Mutating a nanobody against Archease

Target, Archease from the Terrabacteria group: MRTNPGGYRTFDHTADIGLEAWGPTLAEALRAAADGLQALLVRAGPVRERVRRKFNVRAPDVAALTVAWLNELIFAFDVDFLVFRRFEVRAAAPTELTALGYGETVDRSRHQVGTAVKAATYHDLVVAVDPATTRIRVVLDV

Starting binder, a nanobody numbered sequentially along its chain: DVQLQASGGGSVQAGGSLRLSCVASQNIEDFYSVGWYRQVPGSQRERVALIHEGGTDYAGSVEGRFTISRDNAKNSIYLQMNNLKPEDSAVYYCRALGENPYWGQGTQVTVSS

Backbone model:
Amino acid sequence: MRTNPGGYRTFDHTADIGLEAWGPTLAEALRAAADGLQALLVRAGPVRERVRRKFNVRAPDVAALTVAWLNELIFAFDVDFLVFRRFEVRAAAPTELTALGYGETVDRSRHQVGTAVKAATYHDLVVAVDPATTRIRVVLDV
Amino acid sequence: DVQLQASGGGSVQAGGSLRLSCVASQNIEDFYSVGWYRQVPGSQRERVALIHEGGTDYAGSVEGRFTISRDNAKNSIYLQMNNLKPEDSAVYYCRALGENPYWGQGTQVTVSS
């Protein structure tokens, strides 16, 4: 049975949380990182695909792009109360991504909010882009 | 493109009331979420009140004092602000969410003690 390419895991980082994500391409690793963040933001309750949200993110390099992408998602949660079940991500260059998020606004009767993530940071940031794989390691300020 | 025009800001003394209005250039039923946000200089914009699929949601600091409403026939979103406090002073923005998010222009609210 085929699942989305790539994966993620979380880890403790002093008083914060780390997120590691990977995939065969930059776009798939960025999608996996977004999935990992969503898993931290919503602890329980199924997220349905009721609405679709477009994202356009530009940054001067791949490290900045990664941080900006995750901070856009943190903003969408904090400011717009949006959570996502899945993403479609395109990264034609290391400086630009476009994405569609499929999800819904938080419903307090169905969703349990998880970790309060304040920001994705540059602390110990790794974005390694190789021909066969991309790996992301980011510390999230909680 | 979508335009949002916010108005109704001004100066009041603590304990006073203001009503903000936001008029959209298209049918506000096209948006899955509409709401009001505010920003104090040097800070990020923060959510004040939303109307969305999950119902209405208020920041804890305004709950019981502010009421968000919408009038689909007038393509308008309102924020009734009662019992205003100096910490409510900010630029208030309306926001509408469809496939793309949109911001309105800010309207200044100043509450003096």

The complexes are computer models, and every binding outcome is predicted from them rather than measured.

Round 1. Is the binder with glutamate 99 to tyrosine an improvement over the running best, for now the starting design? Prediction: no, it's a long step backward. Glu99, in CDR3, lies against target Arg52 and Lys54, forming a salt bridge with the first and a backbone-to-backbone hydrogen bond with the second. The tyrosine variant cannot be placed reliably on the target, plausibly because this basic patch needs a negative partner.

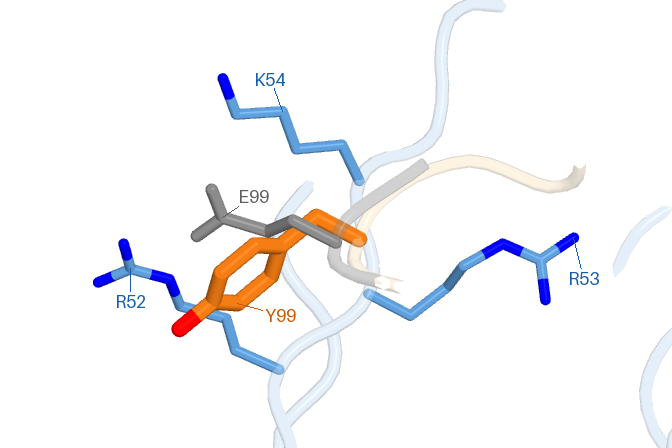
Glutamate 99 to tyrosine, overlaid on the earlier pose, with the old side chain gray, the new one orange and target Arg52, Arg53 and Lys54 blue. The close-ups each come from a single predicted structure, whose polar contacts are dashed; the discussion ignores those that don't recur across predictions.

Round 2. Is the binder worse after arginine 95 to asparagine? Prediction: yes, it binds far worse. Arg95, in CDR3, forms a salt bridge with target Asp80, despite sitting near the positive charge of target Arg53. Short, neutral asparagine cannot make that bridge, which may be why no convincing complex emerges.

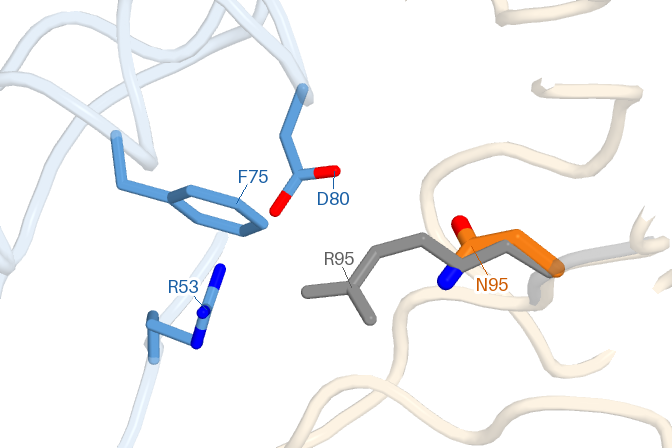
Arginine 95 to asparagine, overlaid on the earlier pose, with target Arg53, Phe75 and Asp80.

Round 3. True or false: the glycine 54 to asparagine variant and the running best are expected to bind about equally? Prediction: false; the variant binds better. Gly54, in CDR2, only grazes target Thr105 and Val106. Asparagine hydrogen-bonds to the target's Glu104 and Thr105 backbone and rests against its Asp107, while binder Glu53 now meets target Arg50. These gains apparently outweigh two losses: binder Tyr32's contact with target Thr105, and binder Tyr37's hydrogen bond to target Asp80. The mutation is carried forward.

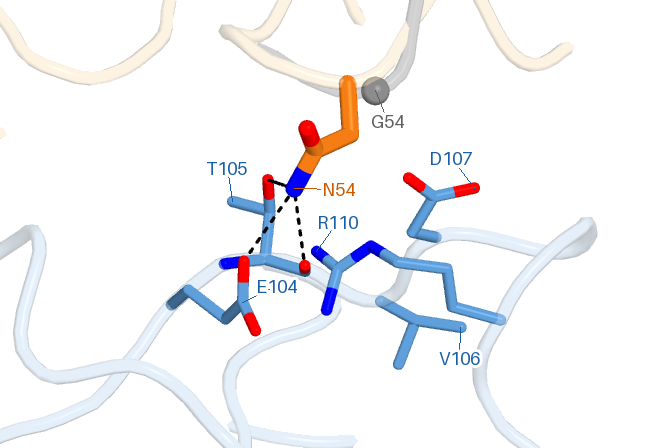
Glycine 54 to asparagine, with target Glu104, Thr105, Val106 and Asp107.

Round 4. What's the verdict on histidine 52 to threonine together with asparagine 100 to threonine? Prediction: neutral, with binding about unchanged. In CDR2, Thr52 lies against target Thr105 as histidine does, and in CDR3, Thr100 makes fuller contact with target Lys54. However, binder Asn54 loses its hydrogen bonds, and binder Glu53 approaches the like-charged target Glu104. Gains and losses may cancel, and neither mutation is kept.

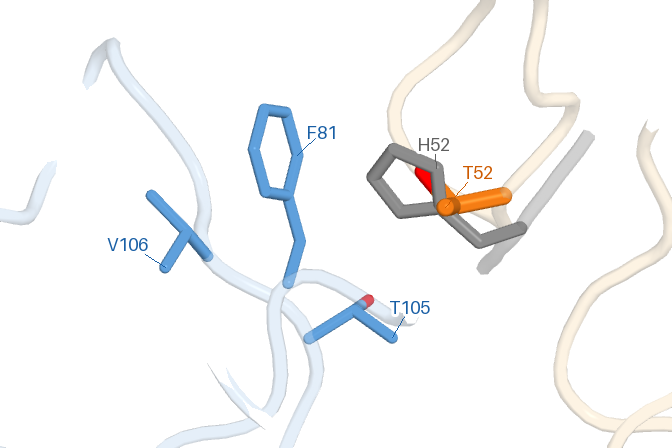
Histidine 52 to threonine, with target Phe81, Thr105 and Val106.

Round 5. Weaker or stronger: the binder with glutamate 99 to tyrosine and proline 101 to tryptophan? Prediction: much weaker. Pro101, in CDR3, rests on target Arg53, between the two residues Glu99 touches. The double mutant has no dependable placement. Tyr99 alone already has that effect, so we cannot judge the tryptophan separately.

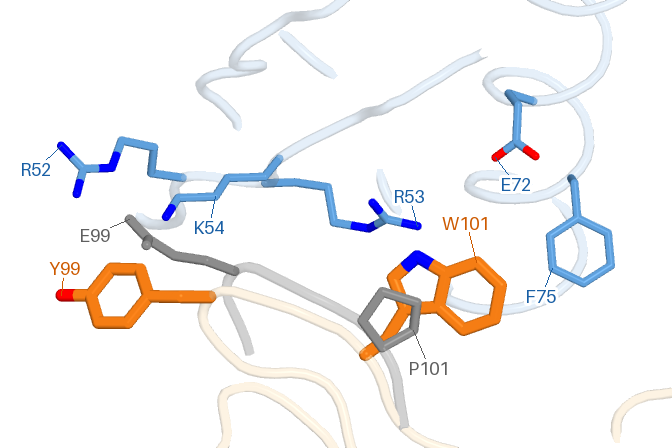
Glutamate 99 to tyrosine and proline 101 to tryptophan, overlaid on the earlier pose, with target Arg52, Arg53, Lys54, Glu72 and Phe75.

Round 6. With glutamate 99 to glycine, is binding tightened or loosened? Prediction: greatly loosened, by the look of it. Glycine could in principle keep the backbone hydrogen bond to target Lys54, but it offers target Arg52 no side chain, and the model settles on no clear arrangement. Tyrosine's bulk is therefore unlikely to be the whole explanation for round 1.

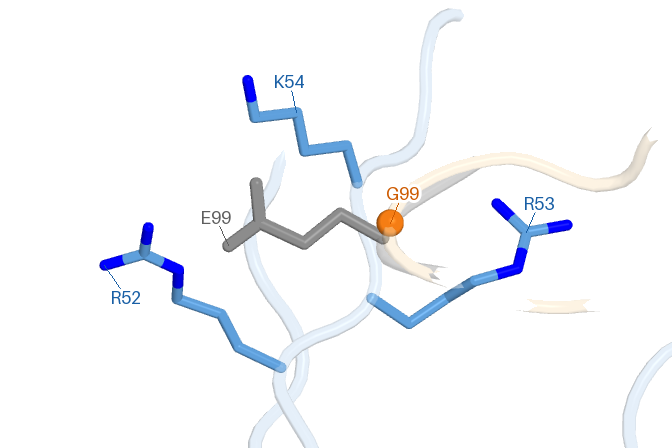
Glutamate 99 to glycine, overlaid on the earlier pose, with target Arg52, Arg53 and Lys54.

Round 7. Does histidine 52 to isoleucine improve on the running best? Prediction: no, it's a step backward. Histidine sits against target Thr105, which isoleucine hardly reaches. Binder Asn54 trades its hydrogen bonds to target Glu104 and Thr105 for bonding to Asp107, and binder Glu53 leaves target Arg50. The branched side chain seems to shift how CDR2 sits.

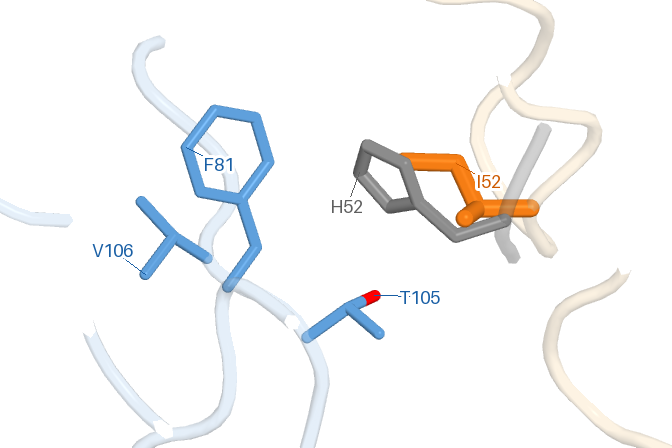
Histidine 52 to isoleucine, with target Phe81, Thr105 and Val106.

Round 8. Is the binder worse after tyrosine 32 to arginine and arginine 95 to lysine? Prediction: yes, it binds far worse. Tyr32, in CDR1, covers target Val51, and Arg95 pairs with target Asp80; with both replaced, the binder's position becomes uncertain. Arginine may suit the nonpolar valine poorly, or lysine may lack the reach for the salt bridge, but the pair does not tell us which matters.

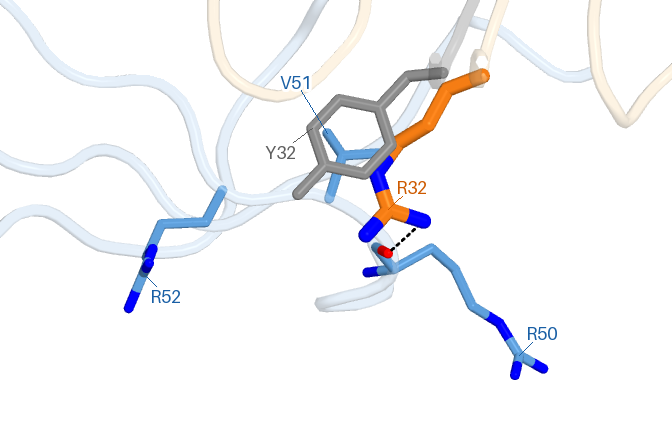
Tyrosine 32 to arginine, with target Arg50, Val51 and Arg52.

Round 9. True or false: leucine 97 to histidine leaves predicted binding about the same? Prediction: false; the variant binds much worse. Leu97, in CDR3, lies against target Asp80. Histidine keeps that contact and adds a hydrogen bond to target Arg53. Binder Glu53 does move near the negative target Glu104, but the contacts do not readily explain so large a loss.

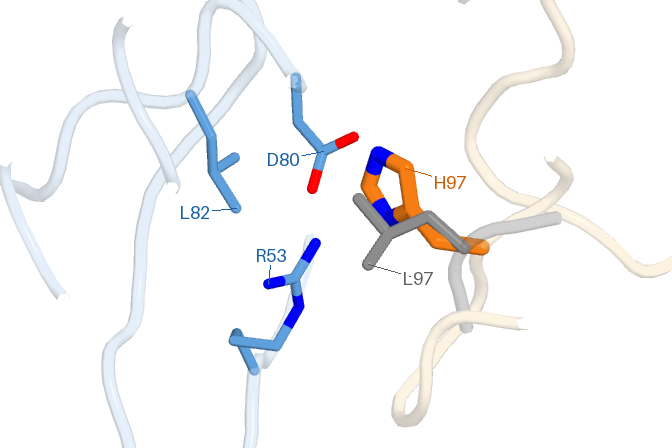
Leucine 97 to histidine, with target Arg53, Asp80 and Leu82.

Round 10. What's the verdict on glycine 98 to proline? Prediction: unfavourable, with far weaker binding. Gly98, in CDR3, brushes target Arg52 and Arg53, whereas proline makes no lasting contact. Neighbouring Glu99 loses its backbone hydrogen bond to target Lys54, suggesting that proline's ring bends the loop out of alignment. New hydrogen bonds from binder Tyr32 to target Thr105 do not make up the difference.

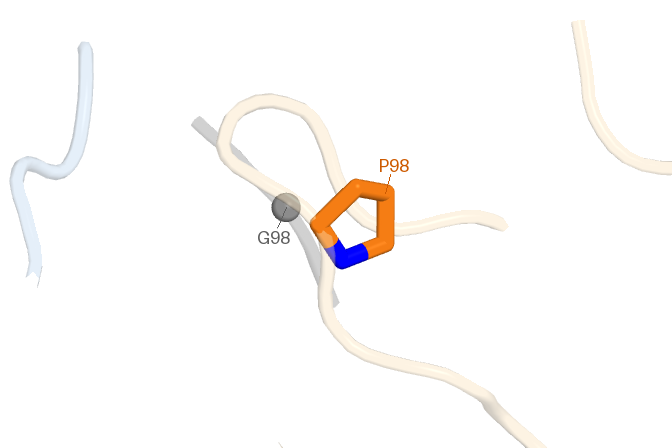
Glycine 98 to proline, with no target residue near enough to draw.

Round 11. Weaker or stronger: the binder with glutamate 99 to tryptophan? Prediction: far weaker. The large neutral ring cannot form Glu99's salt bridge with target Arg52, and no trustworthy complex results. Tyrosine, glycine and tryptophan all remove the charge, making that the likeliest shared cause.

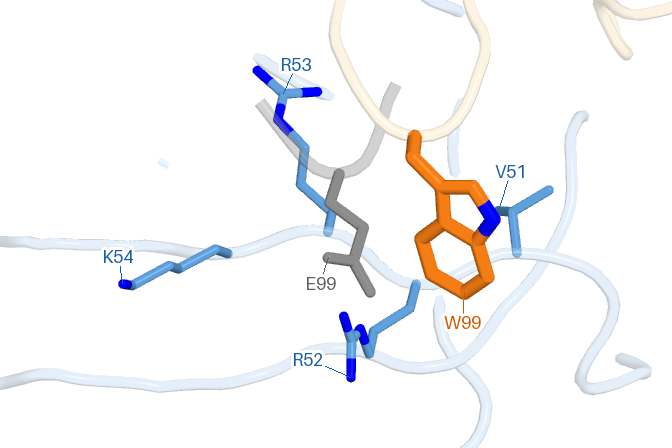
Glutamate 99 to tryptophan, with target Val51, Arg52, Arg53 and Lys54.

Round 12. With glutamate 53 to tyrosine, is binding tightened or loosened? Prediction: loosened, it appears. Glu53, in CDR2, leans on target Arg50. Tyrosine spreads across target Arg50, Val51 and Glu104 and hydrogen-bonds to the Thr105 backbone, but binder Asn54 loses its bond to Glu104. The ring may gain its contacts at the expense of a more useful one.

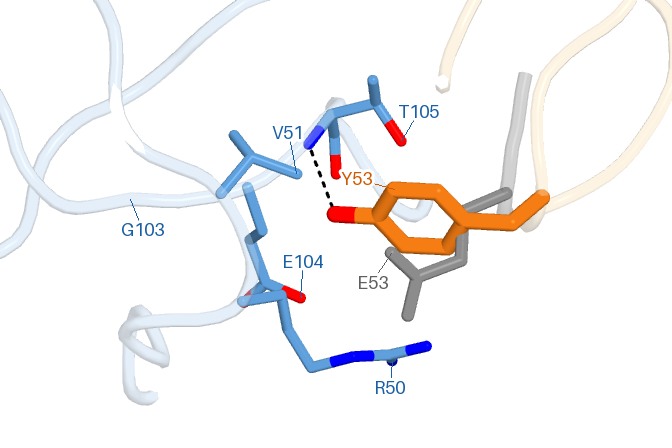
Glutamate 53 to tyrosine, with target Arg50, Val51, Glu104 and Thr105.

Round 13. Is serine 33 to glycine an improvement over the running best? Prediction: yes, an improvement. Neither residue at this CDR1 position touches the target consistently, so the effect is probably indirect, perhaps giving neighbours room to settle. Binder Tyr32 regains target Thr105 and binder His52 reaches target Phe81, although binder Glu53 leaves target Arg50. Gly33 joins Asn54 in the running best.

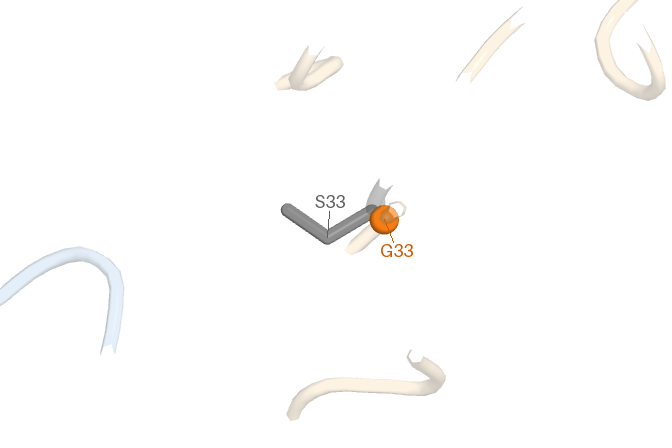
Serine 33 to glycine, with no target residue near enough to draw.

Round 14. Is the binder worse after leucine 97 to glycine? Prediction: yes, it binds far worse. The side chain resting on target Asp80 is gone, and the variant finds no well-defined fit. Lost packing, a floppier CDR3 or both could be responsible.

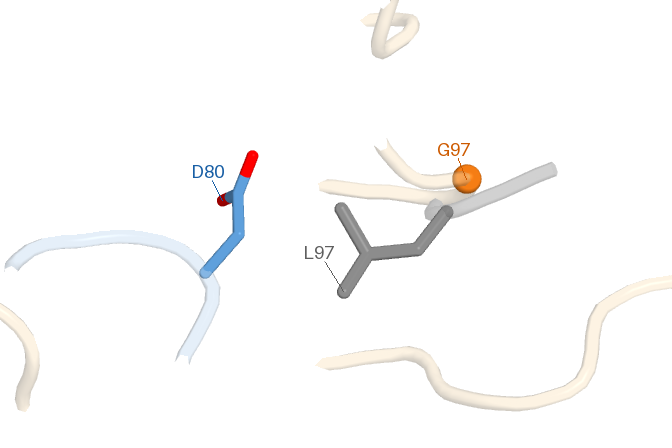
Leucine 97 to glycine, overlaid on the earlier pose, with target Asp80.

Round 15. True or false: with tyrosine 32 to phenylalanine and leucine 97 to alanine, predicted binding about equals that of the running best? Prediction: false; the variant binds better. Phe32 keeps tyrosine's contacts with target Val51, Leu82 and Thr105, and Ala97 still touches target Asp80. Binder Leu50 now meets Asp80 too, binder Arg95 reaches target Val79, and the backbone of binder Gly98 hydrogen-bonds to target Arg53, while binder His52 leaves target Phe81. Smaller side chains may let the surfaces sit closer, though neither mutation can be credited alone. Both are kept.

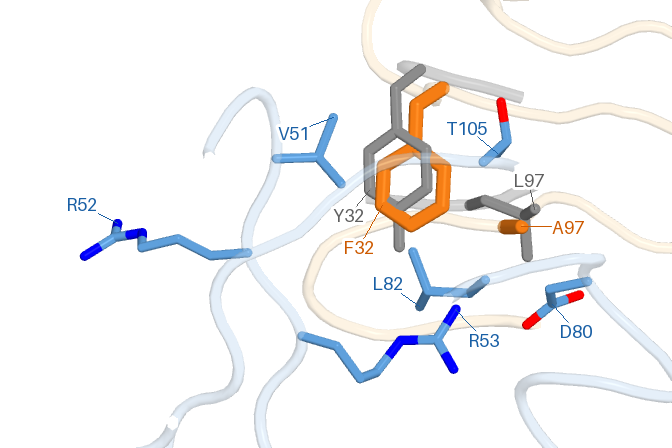
Tyrosine 32 to phenylalanine and leucine 97 to alanine, with target Val51, Arg53, Asp80, Leu82 and Thr105.

The best design overall carries Phe32, Gly33, Asn54 and Ala97, has a confidently modelled interface, and is predicted to bind far better than the start: DVQLQASGGGSVQAGGSLRLSCVASQNIEDFFGVGWYRQVPGSQRERVALIHENGTDYAGSVEGRFTISRDNAKNSIYLQMNNLKPEDSAVYYCRAAGENPYWGQGTQVTVSS

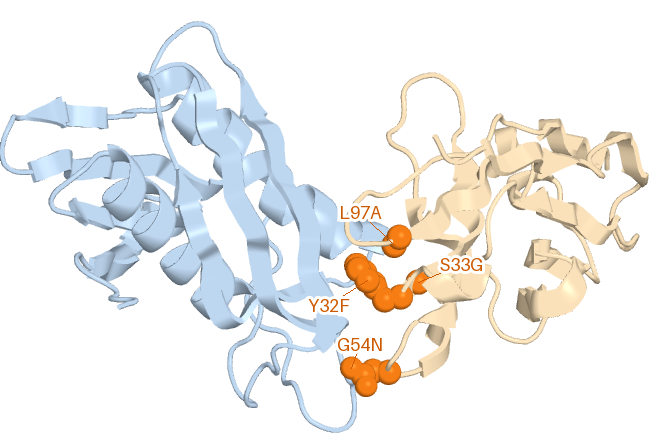
The final complex, with the target pale blue, the binder pale orange and side chains that differ from the start as orange spheres.

So what does this target want? The predictions favour complementary charges in CDR3: Glu99 against target Arg52 and Lys54, and Arg95 against target Asp80. Between them they favour glycine at 98 and an aliphatic side chain at 97, with alanine doing best in combination with Phe32. In CDR1, they favour an aromatic ring at 32 over target Val51 and Leu82, followed by glycine. In CDR2, they favour His52 against target Thr105 and the Asn54 amide bonding to target Glu104 and Thr105. Binder Tyr37, Arg47 and Asp57, never mutated here, add polar contacts with target Val79, Asp78 and Arg108 respectively.

The models argue against removing the charge at binder position 95 or 99, and against proline at 98, glycine or histidine at 97, isoleucine at 52 and tyrosine at 53. An added contact alone does not ensure better predicted binding, so ask also what happens to the contacts around it.